# Minibinder variants against an ABM domain-containing protein

A phenylalanine stood out on the helical face of the target, an ABM domain-containing protein from Bacteroidota: an aromatic ring in a site rich in lysines and glutamates. All complexes described here were modelled, and their binding outcomes were predicted rather than measured.

Target sequence: MFVRIVKMSFHPEKIEAFLFNFNEKKEFIRKSAGCRLLELYRDKTNPSIFFTYSYWDTEQDLENYRNSDLFKGVWAKTKVLFNDKPQAWSLDKLTSLP

Starting minibinder, 70 residues: QYLTARQWSLILFLYVMIMNIYEEIAALLKKAGASKELIKYYEDKAERAEKGMMDAVRASDEQMERLKNQ

Predicted complex (target, then binder):
């Protein structure tokens, strides 16, 4: 199990369209095979910056999701709203404290 | 003619809603075993709404560029 973080930044007038689409699709994303957690964060200082934080069982599960019709549809509607290139990280969890 | 940031936000929000509605209709029809023609009818509507959204994004970006250059 590993962590996927995606950083996205949007024009202010496009934020509502992003949030609407994410909220419409978030449960389908969460139910993707191998997905164990899905969270959305907004930067406290710059309201245009957002992060998704998700758990995946294997890198193959994430790759299967990223090649799915679900991902392609969500991404197509999301990527046109960016004001800067997105960034993504696949991370091993080294420590976890309750 | 220039639109406000709120008007652009509403237009883009409505396009995403329209696309998602047509995609959902097509998905439900497919699950129900509807004809390929009926499924395609709604898939085509979603595609046309996507094009409209892309055009609206482009128009919004062009307006913002014009305002920066004044």
């Amino acid at each position: 199990m590993f962590v996927r973080i995606v950083k996205m930044s949007f024009h202010p007038e496009k934020i509502e369209a992003f949030l609407f689409n994410f909220n419409e699709k978030k449960e389908f994303i969460r139910k993707s095979a191998g997905c164990r957690l899905l969270e959305l964060y907004r930067d406290k200082t710059n309201p245009s910056i957002f992060f998704t934080y998700s758990y995946w069982d294997t890198e193959q599960d994430l790759e299967n999701y990223r090649n799915s019709d679900l991902f392609k549809g969500v991404w197509a509607k999301t990527k046109v709203l960016f004001n800067d290139k997105p960034q993504a990280w696949s991370l091993d969890k080294l420590t976890s404290l309750p | 003619q220039y639109l406000t940031a709120r008007q652009w936000s509403l237009i883009l929000f409505l396009y995403v809603m329209i696309m998602n509605i047509y995609e959902e209709i097509a998905a439900l029809l497919k699950k129900a075993g509807a004809s390929k023609e009926l499924i395609k009818y709604y898939e085509d509507k979603a595609e046309r709404a996507e094009k409209g959204m892309m055009d609206a994004v482009r128009a919004s970006d062009e307006q913002m560029e014009r305002l920066k250059n004044q």

That phenylalanine, target F20, lay against F13, V16 and M17 of the binder's first helix, while the second helix reached target E13, K14, K77 and V80. Each mutant was compared with the baseline, the best design up to that point.

## 1. M17→L and E50→V

Binder M17, in the first helix, rested against target F20, and E50, in the second, grazed target A76. Together the changes were expected to reduce affinity sharply. The mutant could not be placed reliably on the target, and neither change could be blamed individually.

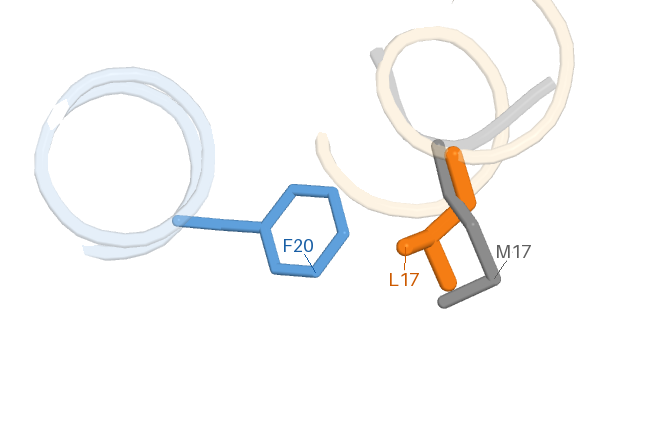
M17→L overlaid on the baseline pose beside target F20, with the old side chain gray, the new one orange and the target blue. Only one of the repeated predictions is pictured each time, with dashes for its possible hydrogen bonds; the description keeps to bonds found in a majority of the models.

## 2. S9→K and L12→W

Two first-helix residues were enlarged: S9, which touched target E13 and hydrogen-bonded to E16, and L12, which lay against target K14. This mutant was predicted to bind far worse, with no dependable arrangement. Crowding by either side chain was a possible cause.

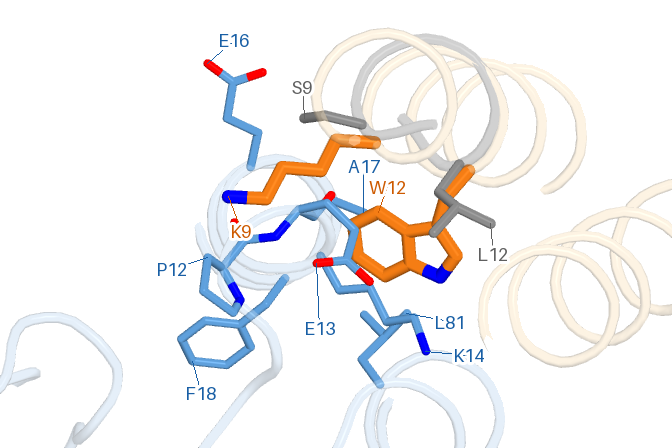
S9→K and L12→W overlaid on the baseline pose, near target E13, K14, E16 and A17.

## 3. L12→I

Binder L12, next to target K14, was exchanged for its isomer. The change was expected to reduce affinity, and the binder's position became uncertain. Isoleucine is similarly hydrophobic but branches closer to the backbone, which suggested that shape mattered here.

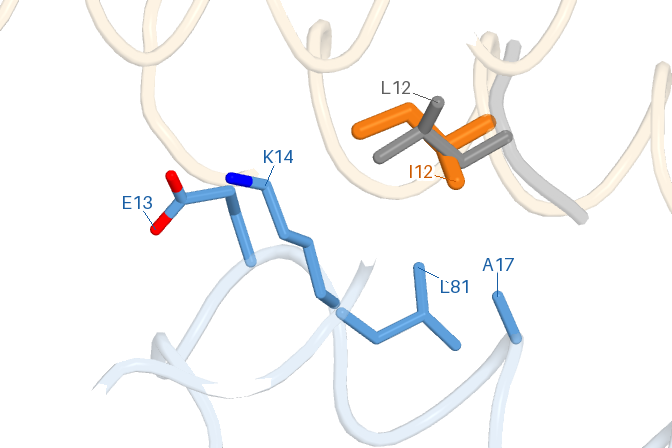
L12→I with target E13, K14, A17 and L81.

## 4. L12→E

Glutamate replaced the same binder leucine beside target K14. Predicted binding was far worse, and no trustworthy complex emerged. Although glutamate can pair with a lysine's charged tip, leucine had probably been covering the hydrocarbon stem, a role poorly suited to a carboxylate.

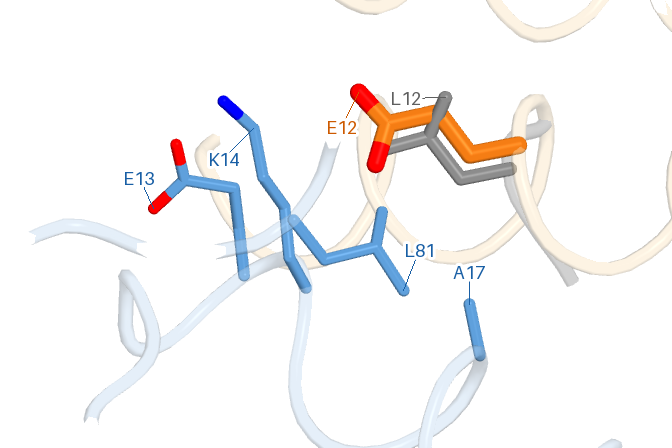
L12→E overlaid on the baseline pose, with target E13, K14, A17 and L81.

## 5. L12→I and S60→T

This mutant altered binder L12, against target K14, along with second-helix S60, a hydrogen-bond partner of target E13. It was predicted to bind far worse, and its contacts could not be assigned. The loss exceeded that of L12→I alone, hinting that threonine's extra methyl group added a cost.

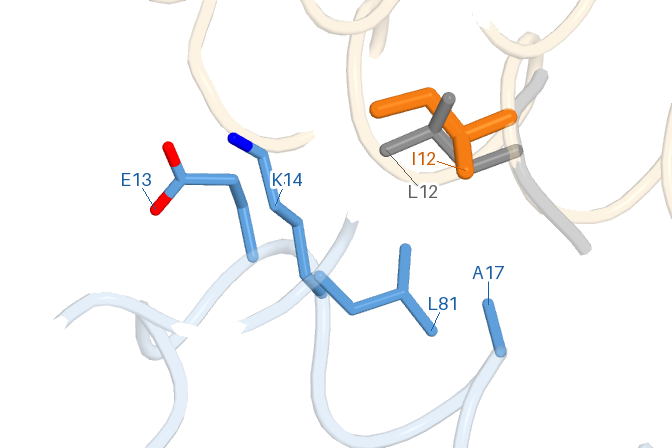
The L12→I change of this pair, with target E13, K14, A17 and L81.

## 6. N20→D

The amide of binder N20, in the first helix, hydrogen-bonded to target N21 and K77. Swapping it for a carboxylate was expected to reduce affinity. The modelled placement was unreliable, but aspartate's inability to donate side-chain hydrogen bonds offered a plausible reason.

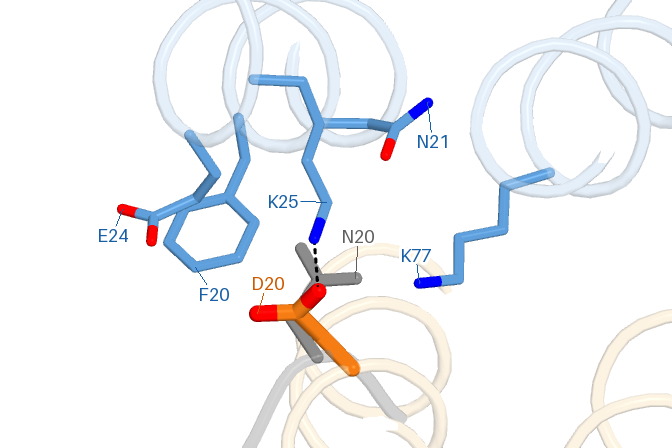
N20→D with target F20, N21, E24, K25 and K77.

## 7. D61→L

Leucine took the place of binder D61, a second-helix residue that formed a salt bridge with target K14. A large drop in affinity was predicted, without a well-defined complex. Leucine cannot pair with a charge, so the bridge had probably helped to anchor this end of the binder.

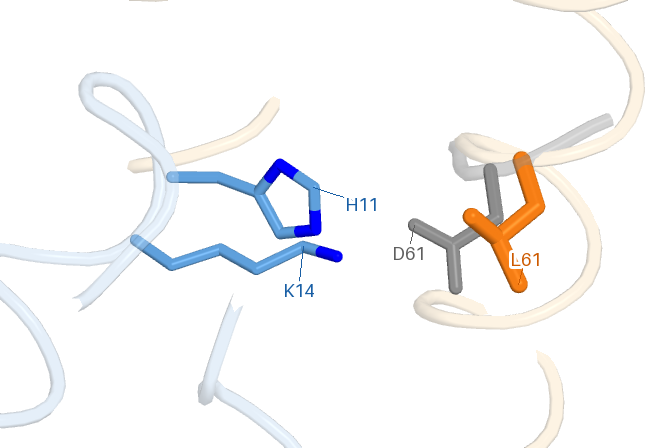
D61→L overlaid on the baseline pose, with target H11 and K14.

## 8. M19→I

Binder M19, in the first helix, leaned on target K77. With isoleucine there, the design was predicted to bind better, and it became the baseline. I19 kept the K77 contact, while binder M53 gained one with target L81. The shorter, stiffer side chain may have let the helices settle more snugly.

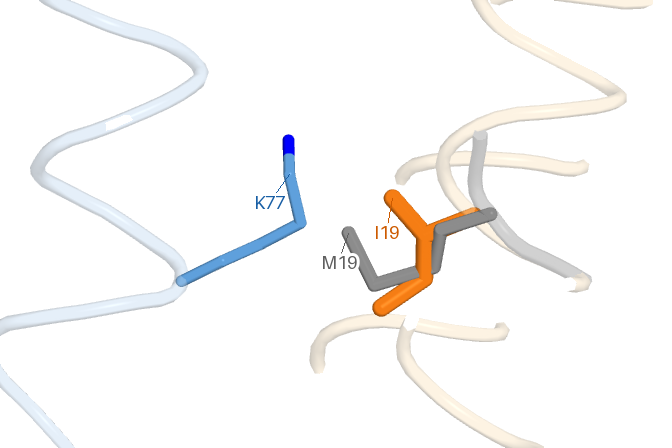
M19→I beside target K77.

## 9. S9→A and V57→I

In the new baseline, binder S9 touched target E13 and hydrogen-bonded to its backbone, while second-helix V57 brushed target K14, V80 and L81. Changing both was expected to reduce affinity greatly. No reliable arrangement was found; the missing hydroxyl, the added bulk or both could have been responsible.

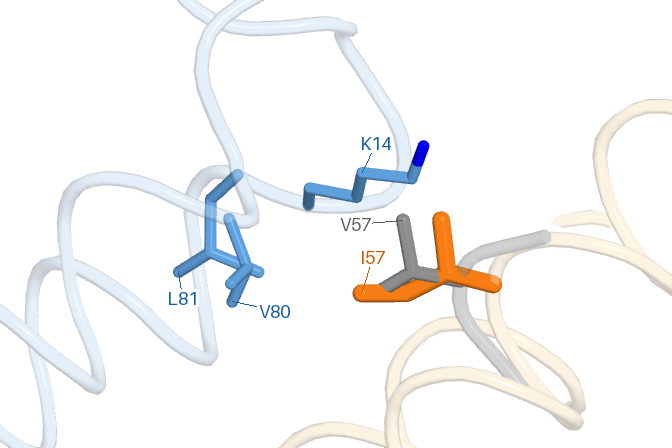
V57→I with target K14, V80 and L81.

## 10. F13→V and M54→E

Binder F13 sat against target F20, and second-helix M54 against target V80. The double mutant was predicted to bind far better, and both changes were carried forward.

V13 contacted target E16 and A17 as well as F20. E54 only skimmed V80, and binder S9 lost its hydrogen bond to the target E13 backbone. Valine may have seated the first helix more closely than the bulky ring allowed, but neither change was tested alone.

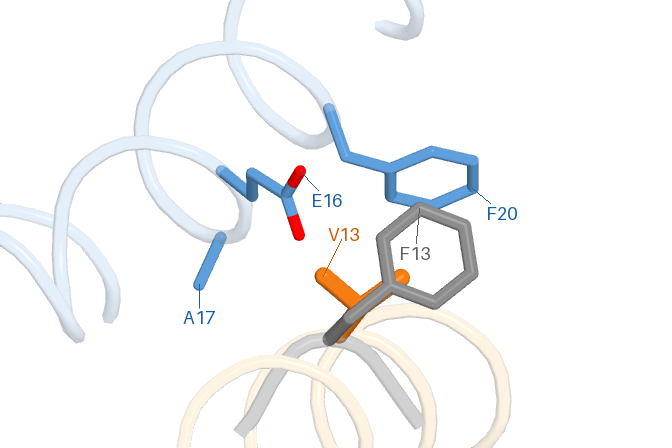
F13→V with target E16, A17 and F20.

## 11. V57→M

Binder V57, in light contact with target K14, V80 and L81, was lengthened to methionine. The result was predicted to bind far worse. M57 pressed against K14 and V80, and binder M64 reached target E13, but binder N20 lost its hydrogen bond to target K77. The extra bulk may have shifted the binder, trading a useful polar bond for less useful packing.

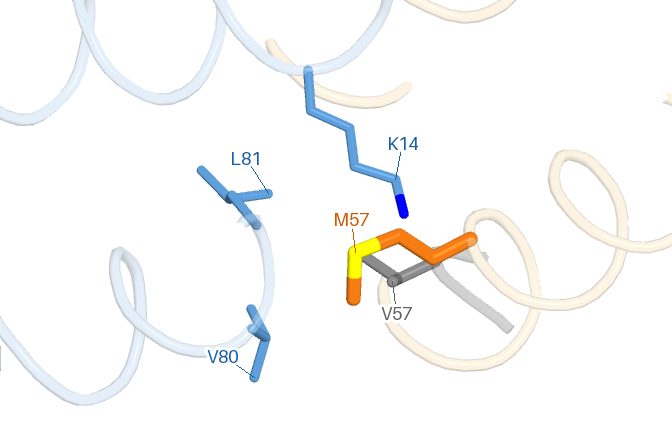
V57→M with target K14, V80 and L81.

## 12. A5→G

Early in the first helix, binder A5 just reached target E13. Removing its methyl group left predicted affinity about the same, and the baseline stayed. Glycine made a similarly marginal contact, so the methyl probably contributed little.

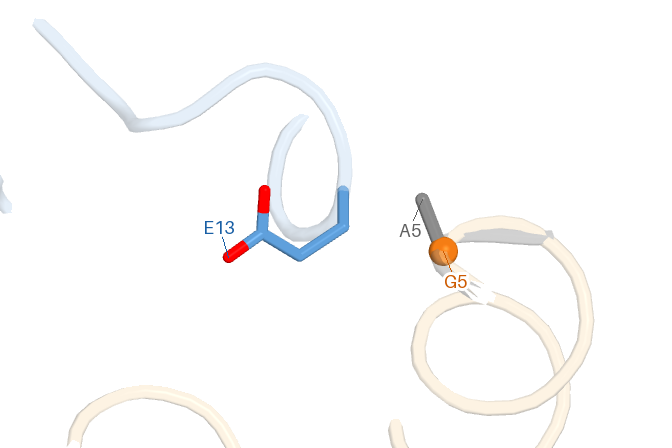
A5→G beside target E13.

## 13. E50→F

Binder E50, in the second helix, had no persistent contact with the target in this baseline. Phenylalanine there was expected to enhance affinity, and the change was kept. The ring lay against target A76, K77 and V80, apparently covering a nonpolar patch formed by the alanine, the valine and the lysine's stem.

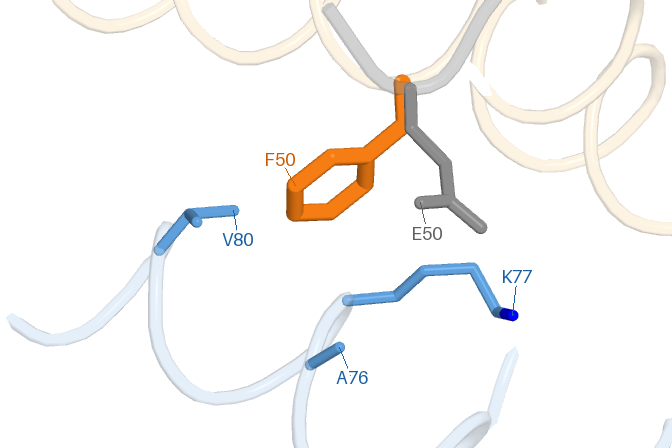
E50→F with target A76, K77 and V80.

## 14. S60→A

This change removed the hydroxyl through which binder S60 hydrogen-bonded to target E13. Predicted binding hardly moved, and serine was retained. A60 had no lasting target contact, and binder V57 came away from target K14. The hydrogen bond seemed to be worth little, perhaps because water could satisfy the glutamate equally well.

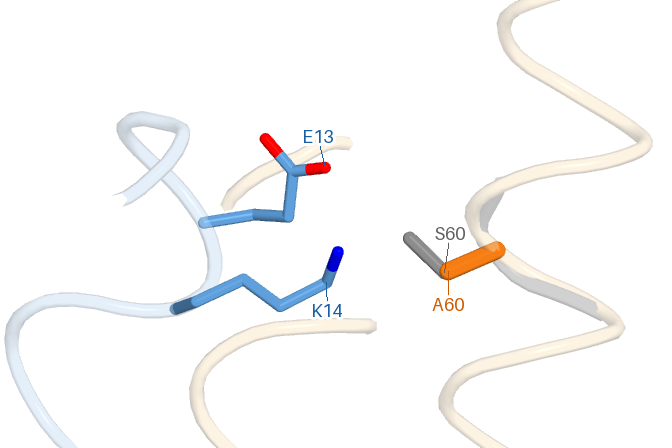
S60→A with target E13 and K14.

## 15. A5→Y

Tyrosine replaced binder A5, at the fringe of target E13. The mutant was expected to bind about as well as the baseline and was not adopted. Its ring did rest on target P12 and E13, but these contacts may have been too exposed to matter, consistent with the tolerance for glycine.

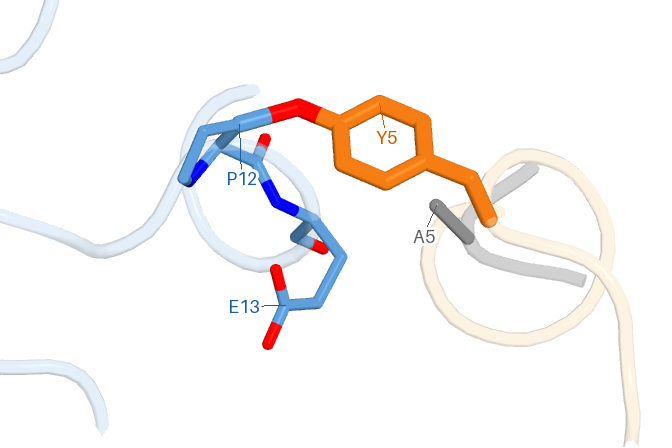
A5→Y with target P12 and E13.

## 16. S9→E

Binder S9, which touched target E13 and hydrogen-bonded to E16, became glutamate. This was expected to reduce affinity severely, and it left the binder's placement in doubt. A longer, negative side chain was probably crowded and repelled by the target glutamates. The earlier lysine and alanine mutants also fitted a preference for serine, though each carried another change.

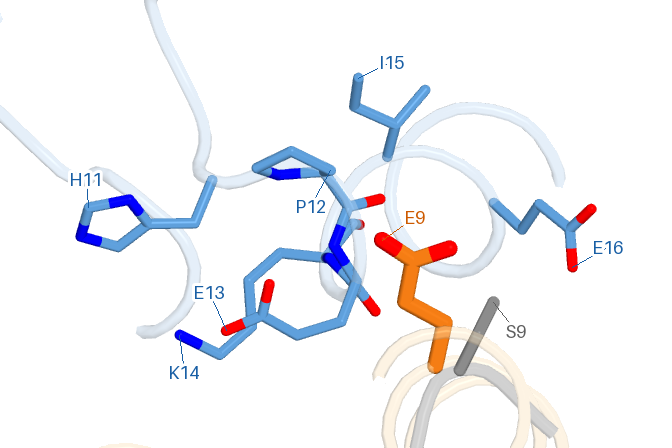
S9→E overlaid on the baseline pose, near target E13, K14 and E16.

## 17. N20→D

Aspartate was tried again, now in a baseline where binder N20 hydrogen-bonded to target N21, E24 and K77. The mutant was predicted to bind worse. D20 formed a salt bridge with K77 but gave up N21 and E24, and binder S9 lost its packing against target E13. The neutral amide, both donor and acceptor, seemed better suited to neighbours of opposite charge.

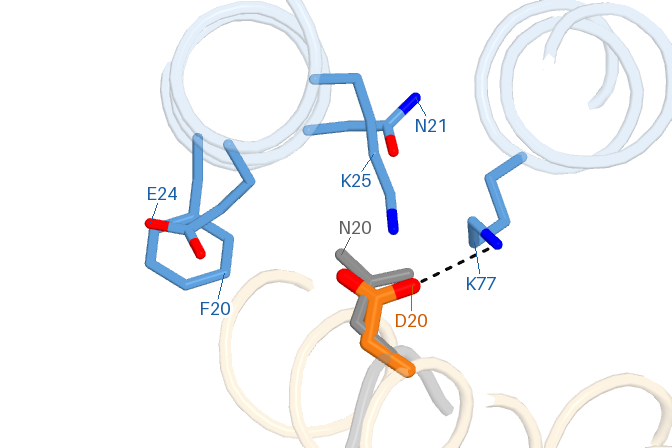
N20→D among target F20, N21, E24, K25 and K77.

## 18. M53→L

From the second helix, binder M53 covered target V80 and L81. Leucine was expected to leave affinity essentially unchanged, so methionine remained. L53 touched V80 but no longer L81, suggesting that a shorter hydrophobic side chain was sufficient.

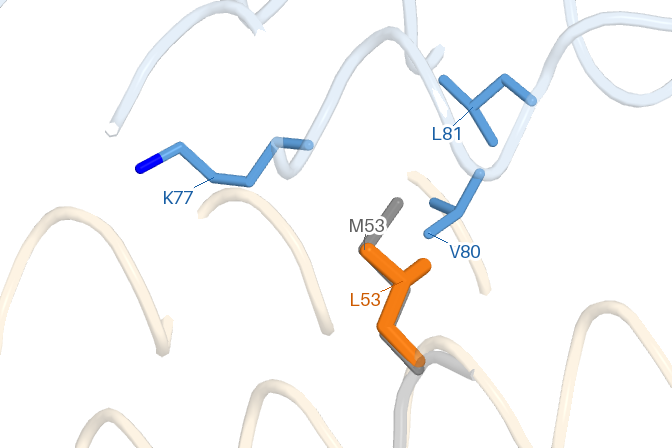
M53→L with target K77, V80 and L81.

## The best design and what the predictions favored

The best design was mutant 13, which carried F13→V, M19→I, E50→F and M54→E. It was predicted to bind far better than the start, and its interface was modelled with confidence.

Final sequence: QYLTARQWSLILVLYVMIINIYEEIAALLKKAGASKELIKYYEDKAERAFKGMEDAVRASDEQMERLKNQ

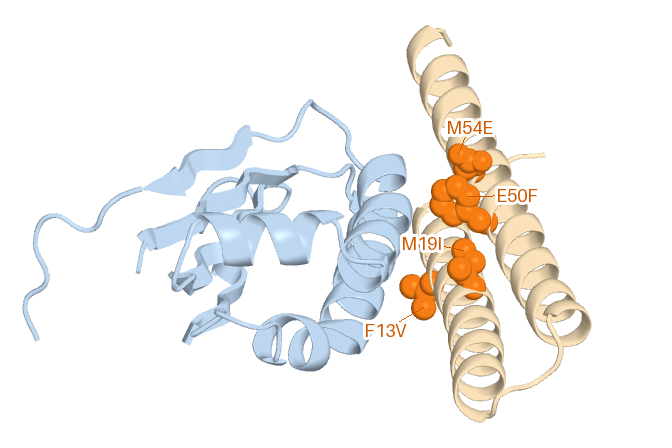
The whole final complex, with the target pale blue, the binder pale orange and side chains that differ from the start as orange spheres.

The predictions favored a compact hydrophobic centre, with binder V13, V16 and M17 around target F20, although V13 was only assessed together with E54. Isoleucine at binder position 19 suited target K77, and an aromatic ring at 50 suited the patch of A76, K77 and V80. Either methionine or leucine served at 53.

Around that centre, they favored binder serine at 9 beside target E13 and E16, leucine at 12 against target K14, aspartate at 61 to pair with that lysine, and asparagine at 20 to link target N21, E24 and K77. Binder W8 on target E13 and the salt bridge from binder E23 to target K77 also belonged to the interface but were never varied. Position 5 was tolerant, and 60 accepted alanine.

The changes to avoid, by these predictions, were acidic side chains at binder positions 9, 12 and 20, a differently shaped side chain at 12, extra bulk at 57, and a nonpolar replacement for the charge at 61.